The binder covers a largely helical surface of a YolD-like family protein from an unclassified Psychrobacillus. One target helix presents hydrophobic and acidic side chains, with strand and loop residues alongside.

Target sequence: MMLPEHVSLLREYYEEVKKEPKPVLTEYDYVMISETLELAYTSKGDTKIKRWKNGHYIYNRGTIEEIDAKHRTIHLHDPFYLIPIKLEEIVDITIMD

Starting binder, a 76-residue minibinder: HRARRLSRELVERFLAIVRKARAEGGRSPERRRELRELFRSSGESRRARRFLRVLLLFLPPSFDPEIAEVLAAALQ

Structure prediction before any mutation:
Amino acid sequence: MMLPEHVSLLREYYEEVKKEPKPVLTEYDYVMISETLELAYTSKGDTKIKRWKNGHYIYNRGTIEEIDAKHRTIHLHDPFYLIPIKLEEIVDITIMD
Amino acid sequence: HRARRLSRELVERFLAIVRKARAEGGRSPERRRELRELFRSSGESRRARRFLRVLLLFLPPSFDPEIAEVLAAALQ
């Protein structure tokens, strides 16, 4: 029988071994993501963002309400939350049709 | 009227200039001039400036600082 603390330790182990390598973006990737980011902000289009954080890919969807140059973040608004996303986390961005 | 994507031809020419500047170590007044002329001659100068500002903001701090200087100079 597994004790609760054993389940927590096992879960932490699985998270560690499942970590994905940090993606390396090419010059083309930086250009294309930057263009799409500017367009998504200007158009207020429905936008899907793929980001890498702490070994995992995270997906968010919403509208880009602000680009905060000082903190190097964007503010993504979905129907429930305003989500700050660090620019350094972004690995792909798509404006939905 | 909404903002539109930069033309693919413009983006490819931009990338070609950036790659050339990178191969030269980024200290190239000629590449800076080429970038300014590219955006000026395209008729997309305002759109291109917004794109460059976002690109400079998105580039990581570890990105080649001499290329970042070429891009920043193109905004002048």

All structures and changes in binding here are computed, not measured. Each candidate is built on the running best and compared with it.

The first candidate carries V54N in the binder's third helix, where valine packs against target S34, L37 and E38. According to the prediction, V54N makes the binder far worse at holding the target. No reliable bound arrangement emerges, probably because a polar amide is costly to bury against L37. The starting design stays.

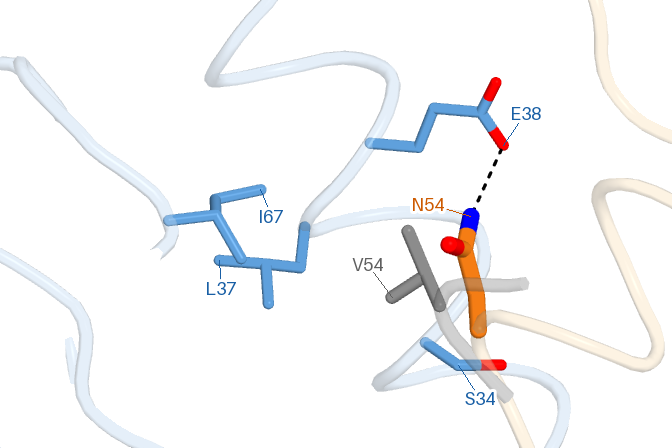
V54N, with the old side chain in gray, the new one in orange, and target S34, L37, E38 and I67 in blue. Throughout, dashed lines are the polar contacts of just the one model drawn; the description keeps to bonds found in a majority of the models.

Next come V18A, V54T and L59F together. Binder V18 grazes target E27, V54 sits as before, and loop residue L59 rests on target Y30 with a backbone hydrogen bond to R72. For this variant, the interface is predicted to bind worse. A18 loses contact, T54 hydrogen-bonds to E38 but leaves L37, and F59 keeps only Y30. Polarity at 54 may again hurt, but no substitution is isolated, and none is kept.

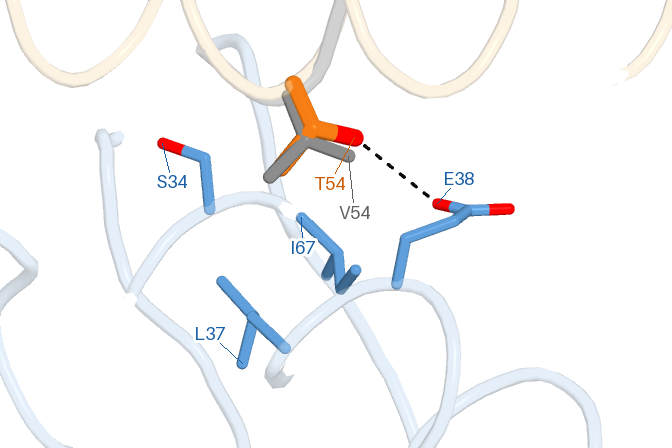
V54T beside target S34, L37, E38 and I67.

F58Y adds a hydroxyl to a third-helix ring nestled among target Y30, I33, L87 and I90. Its computed effect is a tighter hold on the target. Tyrosine keeps those neighbors, adds L37 and hydrogen-bonds to the backbone of I90. The ring apparently satisfies the hydrophobic pocket while the hydroxyl finds a polar partner there. F58Y joins the running best.

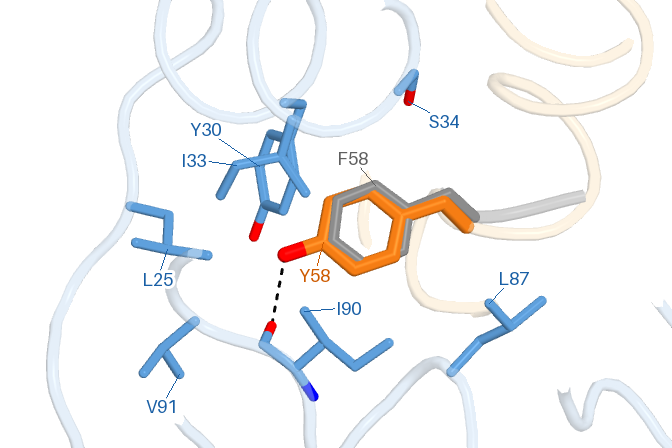
F58Y among target Y30, I33, L87, I90 and neighboring residues.

S62R replaces a binder loop serine that has no lasting contact with the target. In this variant, predicted recognition is about equal to that of the running best. Arginine finds no partner either, which likely explains the indifference, and serine stays.

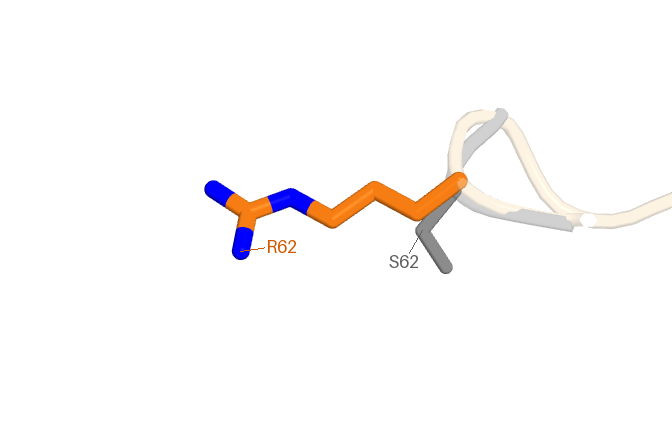
S62R, with no target residue near enough to draw.

The next candidate combines R8K, R50M and L57I. Binder R8 makes no persistent contact. In the third helix, R50 forms a salt bridge with target E38, and L57 touches A69 and hydrogen-bonds through backbone to R72. The prediction has this binder worse at holding the target. K8 remains unengaged, I57 adds L87, and M50 touches E38 without a charge to offer. The lost salt bridge is a plausible but unproven cause. All three are dropped.

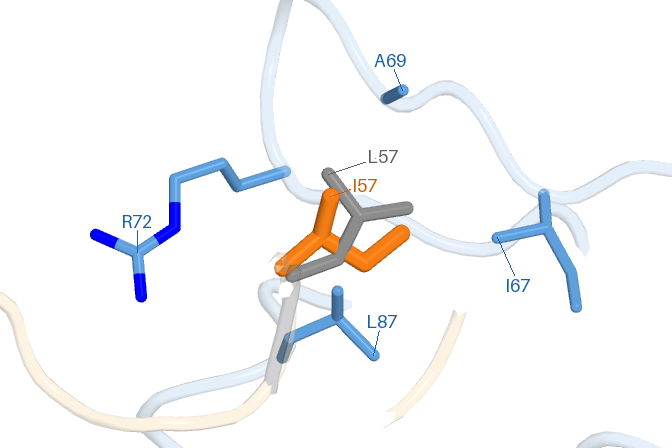
L57I beside target I67, A69, R72 and L87.

L6F alters the binder's N-terminal loop, where leucine lies against target E35 and shares a backbone hydrogen bond with it. The modelled interface binds better. Phenylalanine makes the same contacts, so they do not explain the gain, although a broad ring might cover the glutamate's carbon chain more fully. L6F is carried forward.

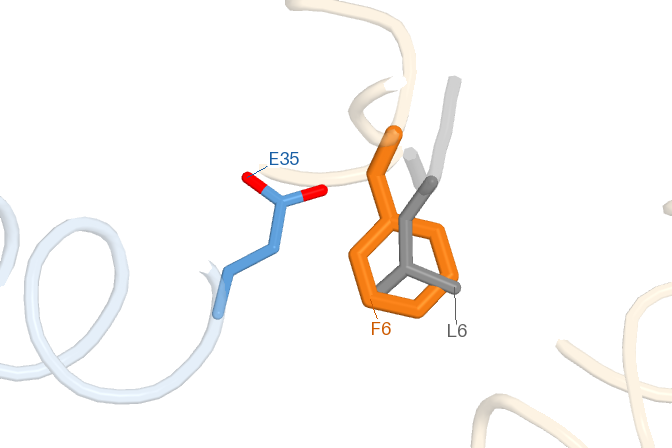
L6F beside target E35.

Y58F removes the hydroxyl that links the binder's pocket tyrosine to the backbone of target I90. The expected hold is far looser. Phenylalanine touches all the same pocket residues, so the missing hydrogen bond is the likeliest cause, though contacts elsewhere also rearrange. Tyrosine stays.

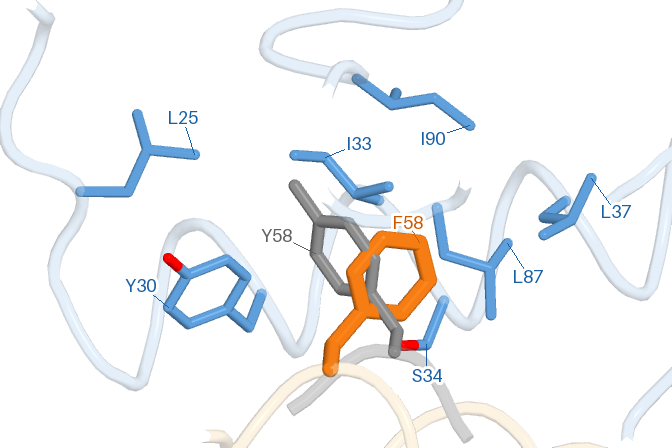
Y58F among target Y30, I33, L37, L87, I90 and neighboring residues.

R22Y replaces a first-helix arginine that forms a salt bridge with target E27. Predicted recognition is poorer than in the running best. Tyrosine finds no stable partner, and binder F14 and L15 lose target V31 and Y28. An uncharged ring may suit this acidic edge poorly, and it is not kept.

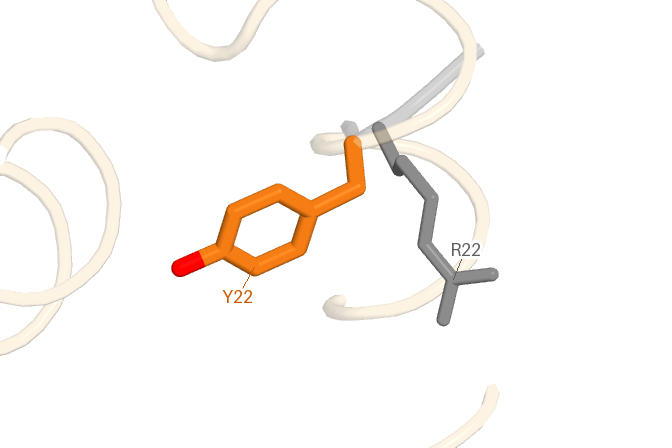
R22Y, with the old binder laid onto the new pose and no target residue near enough to draw.

L59I changes the binder loop leucine that contacts target Y30 and R72. By the prediction, the binder is no better or worse at holding the target. Isoleucine keeps Y30 but loses the backbone hydrogen bond to R72, suggesting that this bond is dispensable when hydrophobic packing remains. Leucine is retained.

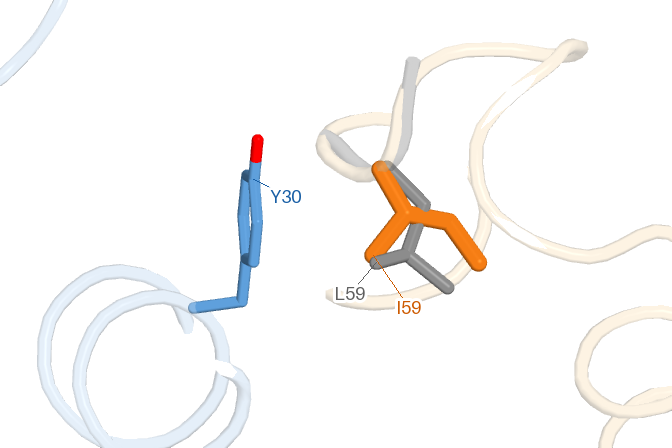
L59I against target Y30.

R5N, F6K and F51K arrive together. Binder R5 forms a salt bridge with target E35, hydrogen-bonds to T36 and touches L39. F6 also meets E35, while third-helix F51 covers V31, S34 and E35. This interface is computed to bind far worse. N5 and K6 disengage, and K51 touches only E38. Blame cannot be divided, but added lysines evidently fail to make up for the lost contacts, even beside acidic residues. The set is discarded.

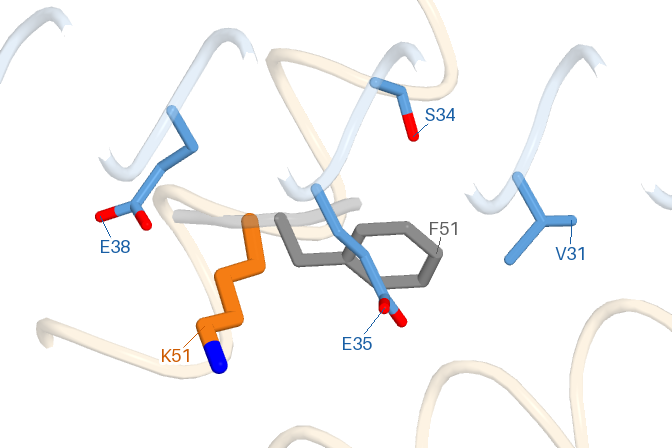
F51K beside target V31, S34, E35 and E38.

R22K puts a different positive side chain at the binder's salt bridge with target E27. The predicted hold is neither tighter nor looser. Lysine only brushes E27, so the bridge itself seems unnecessary. Read alongside R22Y, this suggests that a flexible, positive residue is enough. Arginine stays.

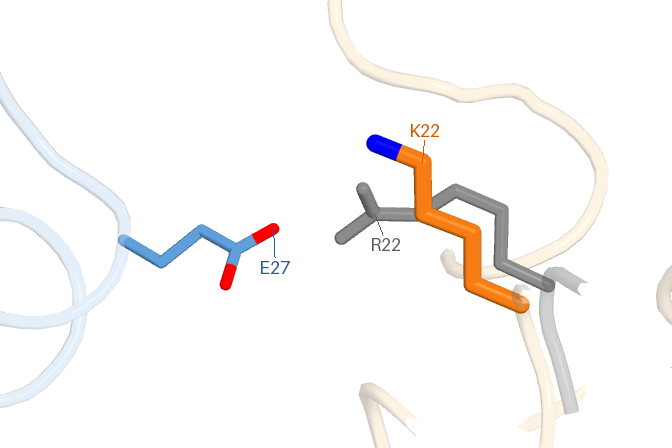
R22K near target E27.

Another candidate brings A3L, S62R and V70T. Binder A3, in the N-terminal loop, just reaches target L39, while S62 and fourth-helix V70 have no regular partners. Modelled recognition is improved over the running best. The binder shifts: L3 packs against L39, and R62 forms a salt bridge with target E88, despite lying near the like-charged R72. T70 makes no steady contact. Binder R47 also engages target E38 and T42, while F14 and L15 leave V31 and Y28. The new packing and charge pairs could both help, but S62R alone was neutral earlier, and no single substitution can claim the gain. All three are carried forward.

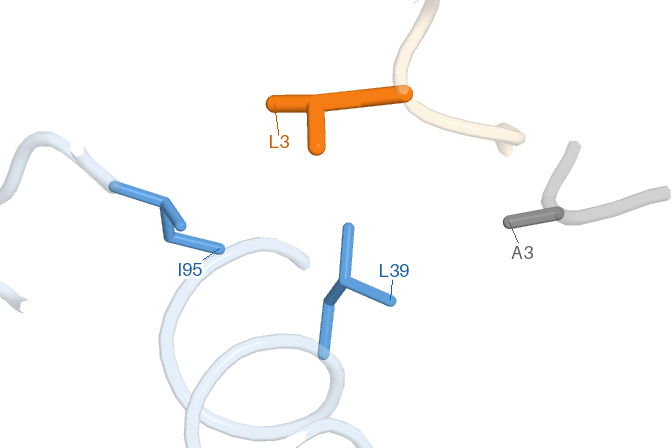
A3L near target L39 and I95, with the old binder laid onto the new pose.

Y58F is now tried on this background, where the binder's tyrosine touches target Y30, I33 and L87 and still bonds to the I90 backbone. The substitution is predicted to make the binder far worse at holding the target. The ring keeps its packing and adds L37, but the hydrogen bond goes, the pose shifts, and binder R47 leaves E38 and T42. The hydroxyl may help fix the whole binder's position, and it stays.

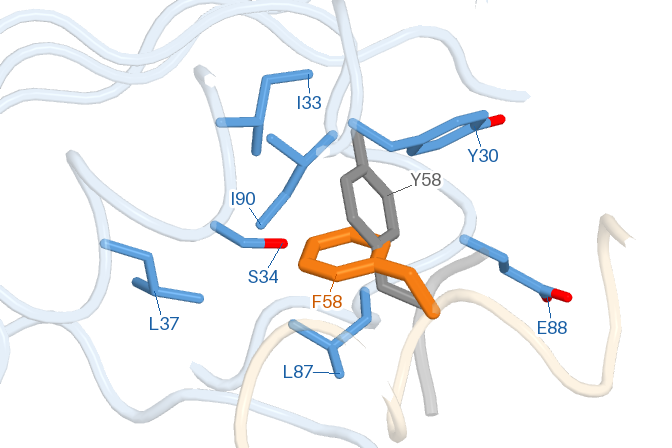
Y58F among target Y30, I33, L37, L87, I90 and neighboring residues.

F63L shrinks a binder loop residue that only skims target R72. The computed interface binds worse. L63 gains a backbone hydrogen bond to R72, while binder R5 loses its packing on E35. These contacts give no clear explanation, though the ring may support the loop's shape. Phenylalanine is kept.

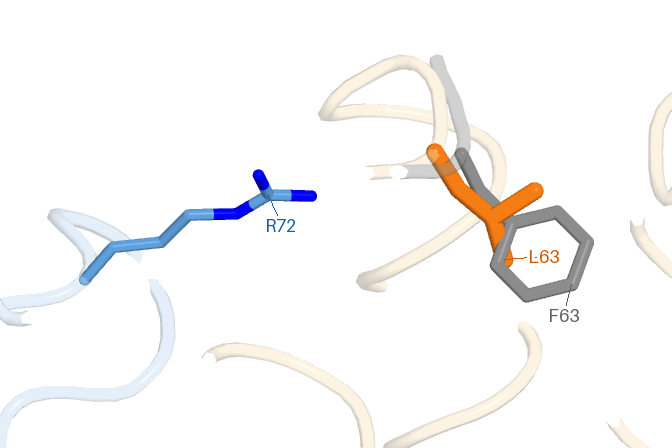
F63L near target R72.

P60A replaces the binder loop proline that leans on target Y30. The modelled hold is far looser. Alanine loses Y30, and neighboring binder L59 loses target E27. Proline probably does two jobs, presenting its ring to the tyrosine and stiffening the loop. It remains in place.

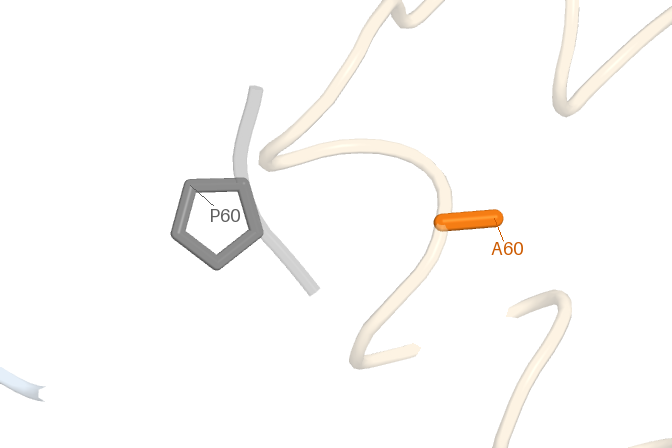
P60A, with the old binder laid onto the new pose and no target residue near enough to draw.

V54I, L55A and Y58F all alter the third helix. Binder V54 now touches target S34 and I67, L55 covers Y30, V31 and S34, and Y58 anchors to I90. Predicted recognition is far poorer than in the running best. I54 adds E38, A55 retains only a glancing contact with S34, and F58 packs widely without the hydrogen bond. Y58F alone was already very costly, so the other two cannot be judged. None is adopted.

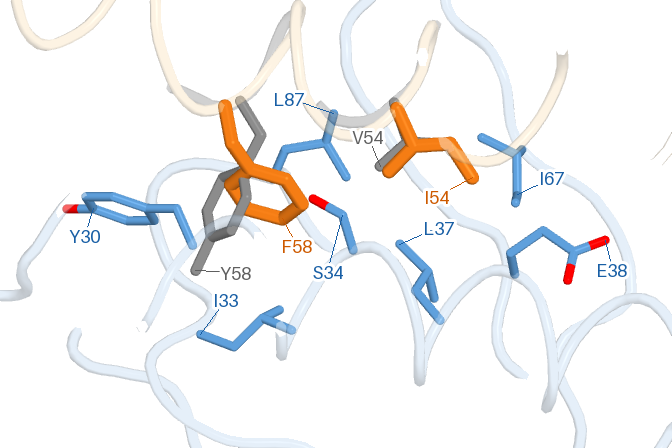
Y58F and V54I among target Y30, I33, S34, L37, E38, I67 and L87.

L3A, Y58F and L59G act on binder residues that respectively touch target L39, bond to I90, and pack against E27 and Y30. According to the prediction, they make the binder far worse at holding the target. A3 and G59 hardly reach the target, the hydrogen bond disappears, and the pose shifts. Binder R47 again leaves E38 and T42, as with Y58F alone, which could account for the result by itself. The running best is unchanged.

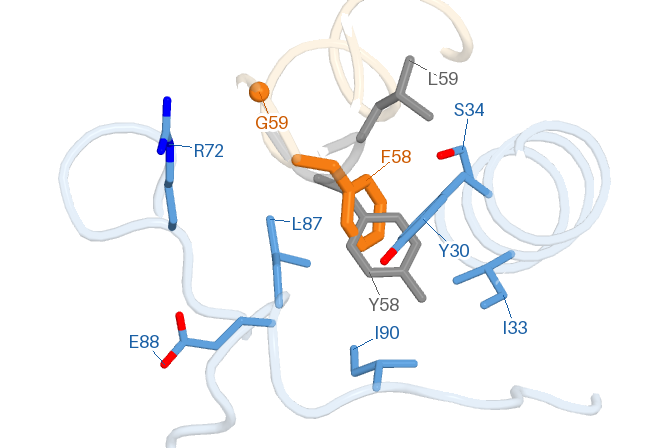
Y58F and L59G near target Y30, I33, R72, L87, I90 and neighboring residues.

The overall best carries A3L, L6F, F58Y, S62R and V70T. It is predicted to bind far better than the start, with a confidently modelled interface.

Final binder: HRLRRFSRELVERFLAIVRKARAEGGRSPERRRELRELFRSSGESRRARRFLRVLLLYLPPRFDPEIAETLAAALQ

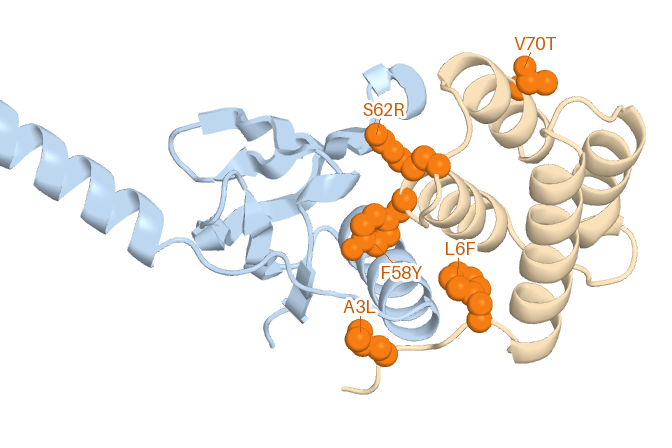
The final complex, with the target pale blue, the binder pale orange, and side chains that differ from the start as orange spheres.

The predictions favor a hydrophobic center with a well-placed hydrogen bond. The clearest preferences are tyrosine at binder 58, filling the target's Y30, I33 and L87 pocket and bonding to the I90 backbone, and proline at 60 against Y30. Valine suits 54, and leucine or isoleucine suits 59. Phenylalanine is favored over leucine at 6 and 63, for less evident reasons. Binder F51 and L55 cover target V31 and S34, though neither was changed alone.

Around that center, the predictions favor positive side chains facing acidic ones, with arginine or lysine at binder 22 near target E27. The best design also pairs R19 with target E27, R47 and R50 with E38, and R62 with E88, and sets L3 against L39, although their separate contributions are unresolved. The changes to avoid are removing the hydroxyl at 58, trading proline 60 for alanine, placing tyrosine at 22, and putting asparagine, or possibly any polar residue, at 54.